# Editing a nanobody against a prevent-host-death protein

The target was a prevent-host-death protein from Bacillota: MSTMVQIGDFFVRLRDQGNRPKLTIWNNTGTKIVSEFISPTTAPSFWDQIGKLTSEDVVEETRALLEKGK

The starting nanobody, numbered sequentially and not by an antibody scheme: QVQLVESGGGLVQAGGSLRLSCAASGFTSGDYGMAWFRRAPGKEREFVAYIGWSDGSTEYTDSVKGRFTISRDHAKNTVSLQMNSLRPEDTAVYYCAKLDESRNTGQIYWGQGTRVTVSA

The two are predicted to dock like this:
Amino acid sequence: MSTMVQIGDFFVRLRDQGNRPKLTIWNNTGTKIVSEFISPTTAPSFWDQIGKLTSEDVVEETRALLEKGK
Amino acid sequence: QVQLVESGGGLVQAGGSLRLSCAASGFTSGDYGMAWFRRAPGKEREFVAYIGWSDGSTEYTDSVKGRFTISRDHAKNTVSLQMNSLRPEDTAVYYCAKLDESRNTGQIYWGQGTRVTVSA
Repeated sequence: MSTMVQIGDFFVRLRDQGNRPKLTIWNNTGTKIVSEFISPTTAPSFWDQIGKLTSEDVVEETRALLEKGK
Repeated sequence: QVQLVESGGGLVQAGGSLRLSCAASGFTSGDYGMAWFRRAPGKEREFVAYIGWSDGSTEYTDSVKGRFTISRDHAKNTVSLQMNSLRPEDTAVYYCAKLDESRNTGQIYWGQGTRVTVSA
């Protein structure tokens, strides 16, 4: 699975790296603010942190991409 | 030192085509992608197209799907954007970008931009 999208002021990359999904998010100045391997069991607290660093829209759309990228 | 140099911009009539090119230098091997972004007058920079350097995977923003094609040339270390069926709303400064995906910290590296003007 491999995708790159813009959500609001953030650039979101979600891809498989070594058979593990990796989430990368850059802000509108190009600074990488998230770079984490994730899984189907990624804790809700992780998504809460992403929402605080970015927005609820970013969390919602990123999680939707994970479900579709099979 | 990473350097990205765009070329190929210009003035074109609506419905026309342009091909942008980006020469990259100062790169070491690693996990990265190359992309095109654009900034229209009075607007913020927006994503246009992406290509994974190793795997060739591509992504496009919805407004350019079917009209723009991103490609890469490993031998020349270049990335290109073929833009067909151009519209006035495609008018922007187009930036080549390197997206470092290998480290927990880092940034997008930007070129200086090439201007594309699409007249009605």

All structures and effects on binding described here were computed, not measured.

## CDR3 and CDR2 at the target's arginines

Step 1 was E101R in CDR3. The original glutamate formed salt bridges with target R13 and R15, lay against those residues and W26, and had a backbone hydrogen bond with target K22. The edit gave a large predicted loss, so the starting design stayed as the reference, the best design so far. The variant could not be placed reliably on the target. Most likely, reversing the charge beside the arginines turned attraction into repulsion.

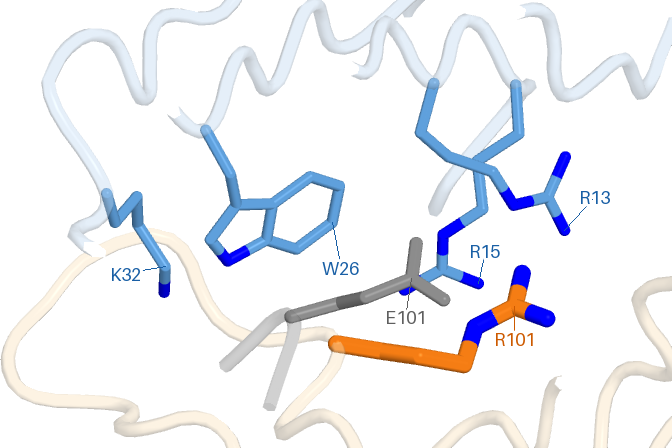
E101R laid onto the earlier pose, with the old side chain in gray, the new one in orange and target R13, R15, W26 and K32 in blue. Dashes in these pictures mark polar contacts in a single prediction; the description keeps to bonds found in a majority of the models.

Step 2, E101W, replaced the same salt-bridging glutamate with a large aromatic residue. It came out behind the reference in the prediction, again without a dependable binding geometry. Tryptophan can stack against arginine, but that apparently did not make up for the missing negative charge.

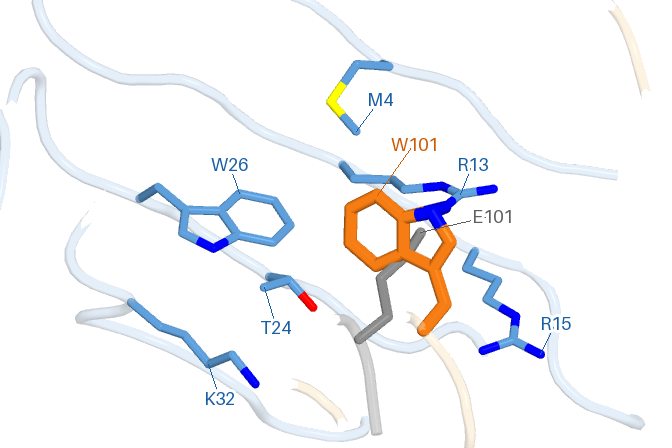
E101W with target M4, R13, R15, T24, W26 and K32.

Step 3 was G52D in CDR2, where the glycine had no consistent contact with the target. This was a predicted gain, and the variant became the reference. The aspartate formed salt bridges with target R13 and R15. In CDR3, binder S102 picked up a backbone hydrogen bond with target K22, and binder R103 settled against target F37. The basic patch probably had room for another carboxylate, which this position could supply without giving up an existing contact.

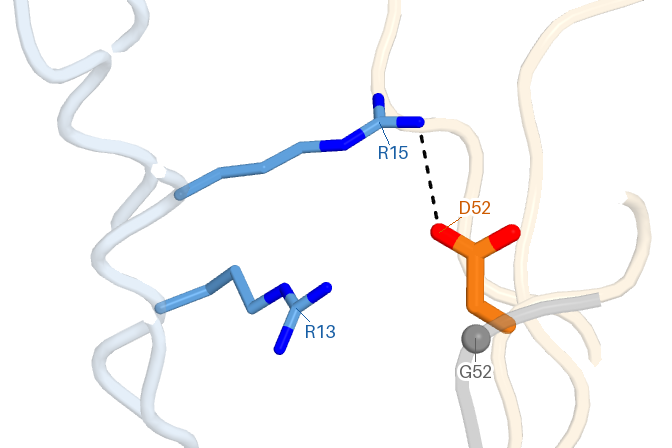
G52D with target R13 and R15.

## CDR3 along target W26 and the G30 to K32 loop

Step 4, I108V, shortened an isoleucine that rested on target W26 and G30 and shared a main-chain hydrogen bond with G30. The edit was predicted to be damaging and was dropped. Valine still touched both residues, but the bond to G30 disappeared, as did backbone bonds from binder D100 to target K32 and from binder S102 to target K22. With one carbon fewer, it may have filled the space beside the tryptophan less well.

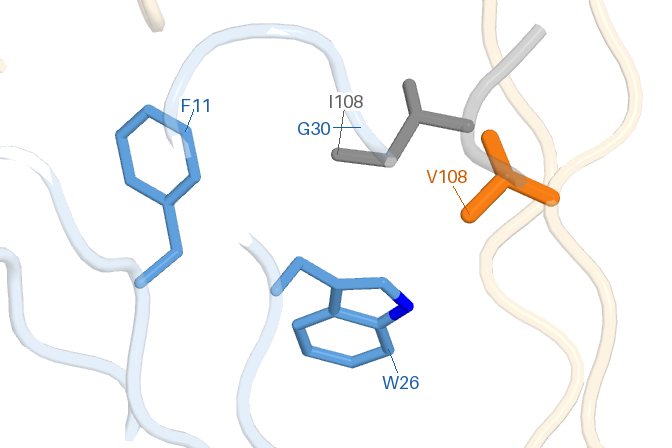
I108V with target F11, W26 and G30.

In step 5, R103N removed an arginine that paired with target E36 and leaned on target F37. The prediction was essentially unchanged, and the reference kept its arginine. Asparagine made a backbone hydrogen bond with target K32 instead. Elsewhere, binder Y50 and D52 reached target S2, while binder E101 lost its links to target R15 and K22. These shifts may have offset one another, and the bridge to E36 appeared dispensable.

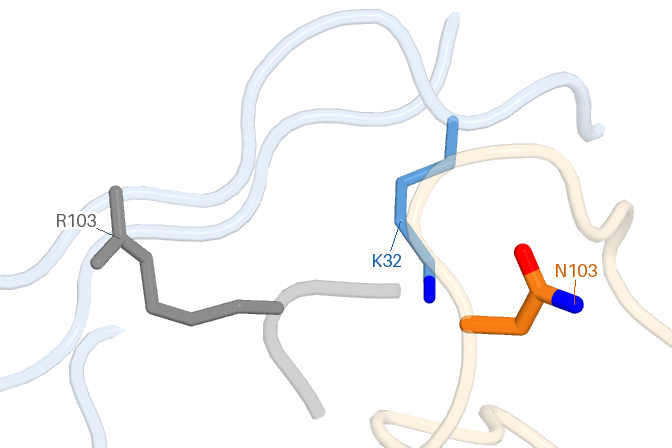
R103N with target K32, the old binder laid onto the new pose.

Step 6, I108A, cut the isoleucine lying on target W26 and G30 down to a methyl group. The result was a predicted loss. Alanine kept the contact and main-chain bond with G30 but no longer reached W26, and the same backbone bonds from binder D100 and S102 were lost as with valine. New polar contacts from binder D31 and E59 did not compensate. Taken together, valine and alanine suggested that hydrophobic bulk mattered here and that the G30 bond alone was not enough.

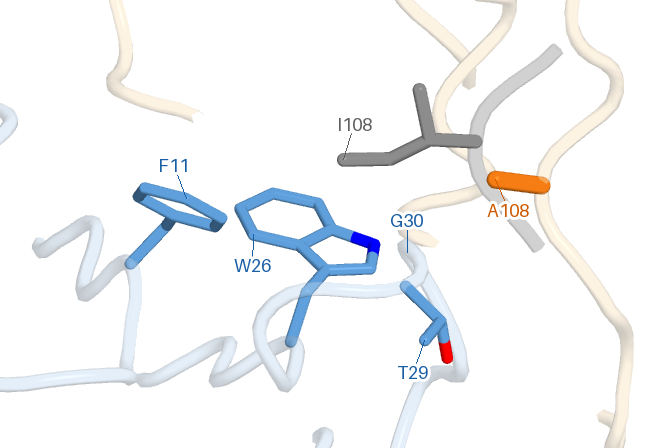
I108A with target F11, W26, T29 and G30.

Step 7 was L99R, at a leucine nestled against target M4 and W26. It came out far behind in the prediction, with no trustworthy pose to inspect. Methionine and tryptophan offer a largely nonpolar surface, so the likely problem was trading a well-fitted hydrophobic side chain for a long, charged one that is costly to bury.

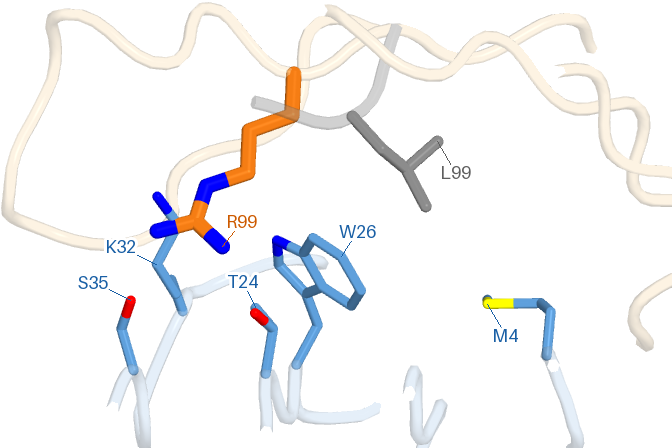
L99R laid onto the earlier pose, with target M4, T24, W26, K32 and S35.

Step 8, G106Y, added a ring to a residue whose only contact was a main-chain hydrogen bond with target K32. It was predicted to be damaging. That bond survived, but the tyrosine found no further partner. Binder E101 lost its salt bridge to target R15, and binder S102 lost its bonds to target K22 and S35, although the loop gained contacts with target W26 and K32. Glycine may have allowed a loop shape that tyrosine disturbed.

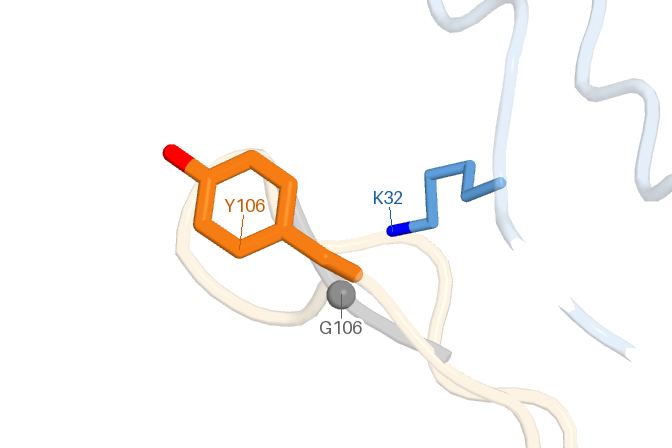
G106Y with target K32.

Step 9 was N104S, at an asparagine that made a backbone hydrogen bond with target K32. Serine came out ahead in the prediction and joined G52D in the reference. It kept the same bond, while binder E101 gained contact with target W26 and binder S102 lost its bond to target K22. These contacts did not clearly explain the gain, though a smaller residue might have suited the loop's conformation.

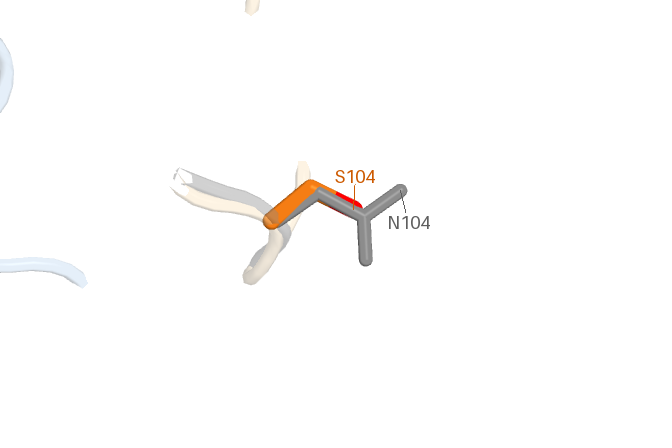
N104S, with no target residue close enough to be drawn.

## Polar residues of CDR3

Step 10 repeated E101R on the updated reference, where the glutamate bridged to target R13, lay against R13 and W26, and had a backbone bond with K22. The predicted loss was large, and no reliable pose emerged. Even with binder D52 now engaging the target's arginines, a positive charge at 101 seemed incompatible with this patch.

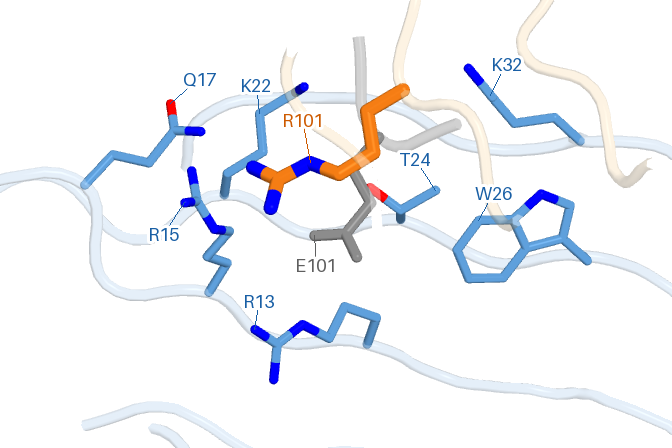
E101R laid onto the earlier pose, with target R13, R15, K22, W26 and their neighbors.

Step 11, Q107H, changed a glutamine that touched target T31 and hydrogen-bonded to it. The edit was predicted to be tolerated, with no real change, and was not carried forward. Histidine stayed against T31 without the hydrogen bond, and binder R103 lost contact with target F37. Neither lost interaction appeared to be decisive.

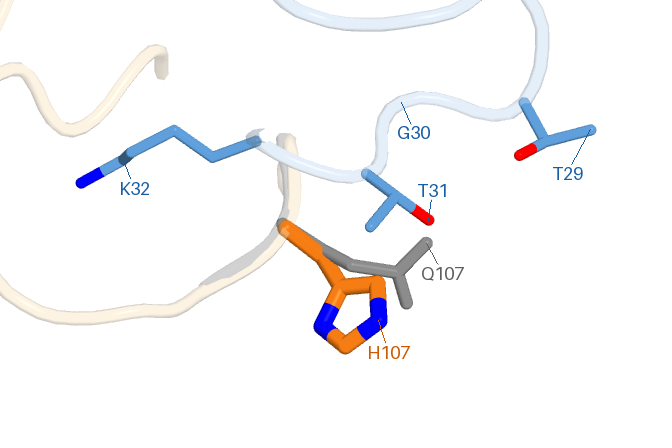
Q107H with target T29, G30, T31 and K32.

Step 12 was D100K, at an aspartate that held target K32 through a salt bridge and a backbone hydrogen bond. It was predicted to be severely damaging. The lysine only grazed target R13 and K32. Binder D52 also lost its bridge to R13 and binder E101 its contact with target W26, while CDR2 made new contacts at the target's N-terminus. Repulsion from the basic surface probably shifted the binder well beyond the edited site.

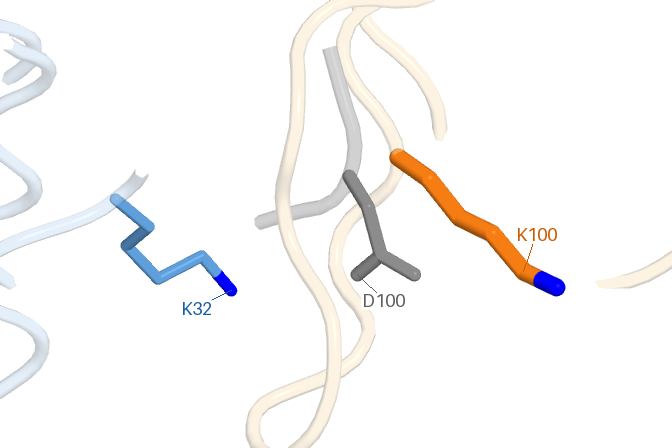
D100K with target K32.

In step 13, E101M put a neutral side chain of similar length in place of the glutamate that paired with target R13 and touched W26. The variant fell behind the reference in the prediction. Methionine fitted against target R13, T24 and W26 and had backbone bonds with K22 and S35, but the salt bridge was gone, as was the contact between binder R103 and target F37. Filling the space was apparently no substitute for the charge.

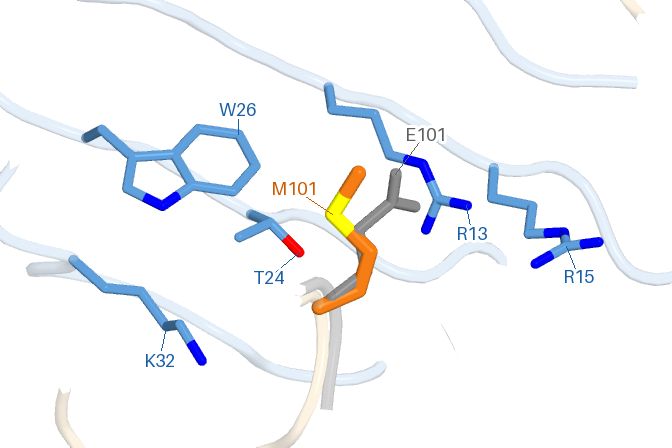
E101M with target R13, R15, T24, W26 and K32.

## The surface around target M4

Step 14, E59M, altered a CDR2 glutamate that lay along target T3 and M4 without forming a salt bridge. A large predicted loss followed, and the variant had no well-defined placement on the target. The old contacts did not explain this, since methionine could in principle pack there too. A glutamate without a charged partner was evidently not a safe one to replace.

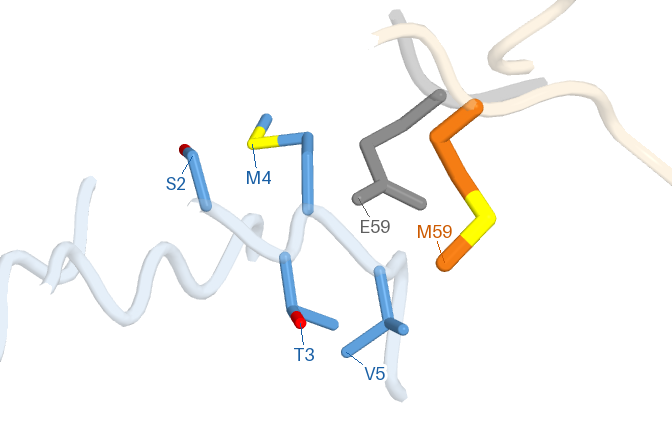
E59M with target S2, T3, M4 and V5.

Step 15, L99A, trimmed the CDR3 leucine that contacted target M4 and W26. It too ended far behind in the prediction and gave no credible pose. Because alanine introduces no charge, this result and L99R together pointed to the loss of leucine's nonpolar packing as the probable common cause.

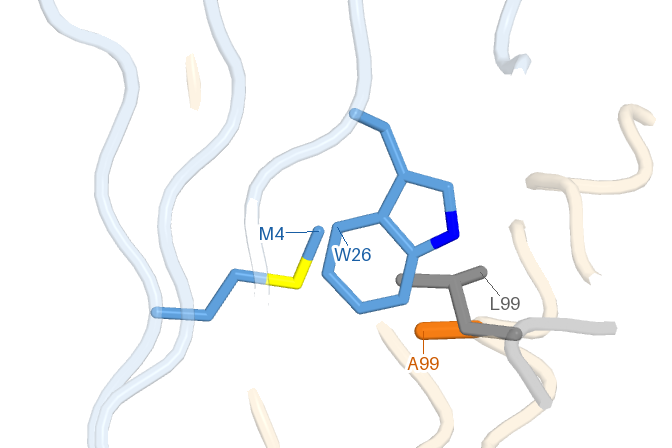
L99A with target M4 and W26.

## The loops around target R13 and R15

Step 16 was D31Q in CDR1, where the aspartate sat against target R15 and formed a salt bridge with it. The edit was predicted to be advantageous and entered the reference alongside G52D and N104S. Glutamine stayed against R15, with a hydrogen bond replacing the salt bridge. With binder D52 already paired to that arginine, a longer, neutral partner may have fitted better, although the contacts alone did not establish why.

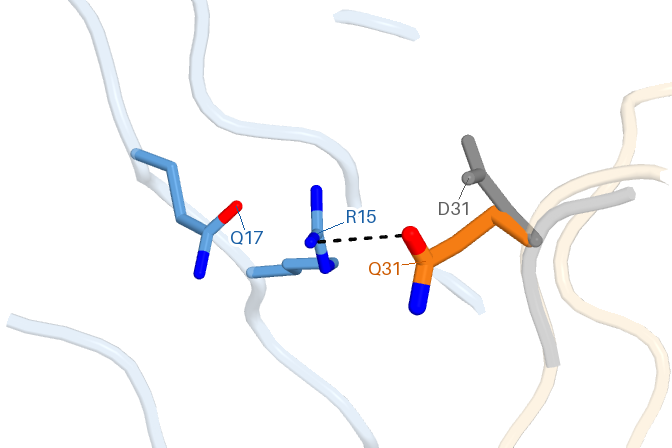
D31Q with target R15 and Q17.

Step 17, D52S, exchanged the aspartate bridging target R13 and R15 for a small, neutral residue. The prediction showed a large loss. Serine made no lasting contact with the target. Binder Q31 no longer packed against R15 and binder S54 lost its hydrogen bond to it, although binder E101 gained a salt bridge there. Since neither glycine nor serine engaged the target, the carboxylate was the likely key, perhaps also holding R15 in place for its other partners.

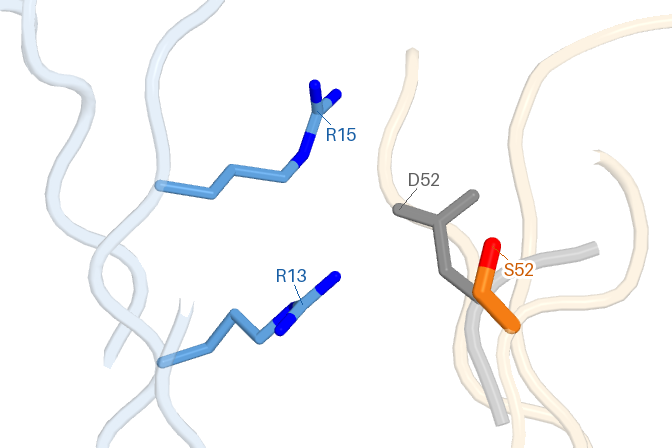
D52S with target R13 and R15.

Step 18, E101S, shortened and neutralized the glutamate that bridged to target R13 and rested on W26. This brought a predicted loss, and the reference stood. Serine hydrogen-bonded to target R13 and T24 and kept the backbone bond with K22, but did not reach W26. Among other shifts, binder D100 lost its salt bridge with target K32. Hydrogen bonds seemed no more able to replace the charge than methionine's packing had been.

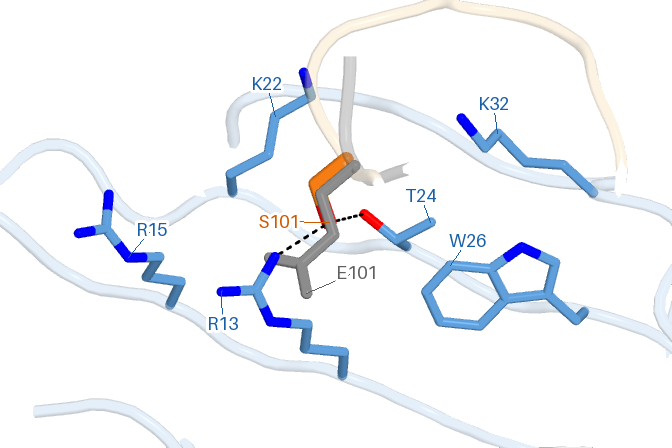
E101S with target R13, R15, K22, T24, W26 and K32.

## The whole interface

The best design carried G52D, N104S and D31Q. It came out far ahead of the start in the prediction, and its interface was modelled with confidence.

Its sequence: QVQLVESGGGLVQAGGSLRLSCAASGFTSGQYGMAWFRRAPGKEREFVAYIDWSDGSTEYTDSVKGRFTISRDHAKNTVSLQMNSLRPEDTAVYYCAKLDESRSTGQIYWGQGTRVTVSA

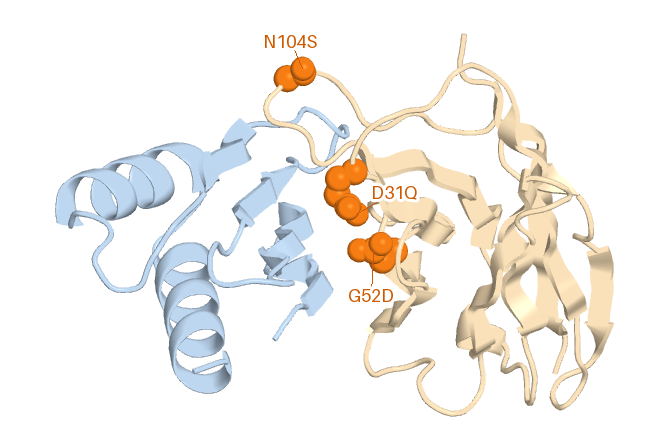
The final complex, with the target in pale blue, the binder in pale orange and the side chains that differ from the start as orange spheres.

The predictions favored acidic side chains facing the target's basic residues: binder D52 at target R13 and R15, binder E101 at target R13, and binder D100 at target K32. Not every salt bridge was needed. With D52 present, neutral glutamine was preferred at binder position 31, and binder R103 could give way to asparagine with little predicted effect.

They also favored substantial aliphatic side chains on the nonpolar patch, with leucine at binder position 99 against target M4 and W26, and isoleucine at 108 against target W26 and G30. Where the CDR3 backbone ran along target K32, the smaller residues tried did better, namely serine at 104 and glycine at 106. Glutamate was preferred at binder position 59, beside target T3 and M4, for reasons that remained unclear.

On these predictions, the changes to avoid in the binder were positive charge at 99, 100 or 101, removal of the carboxylate at 52, 59 or 101, smaller side chains at 99 or 108, and a bulky ring at 106.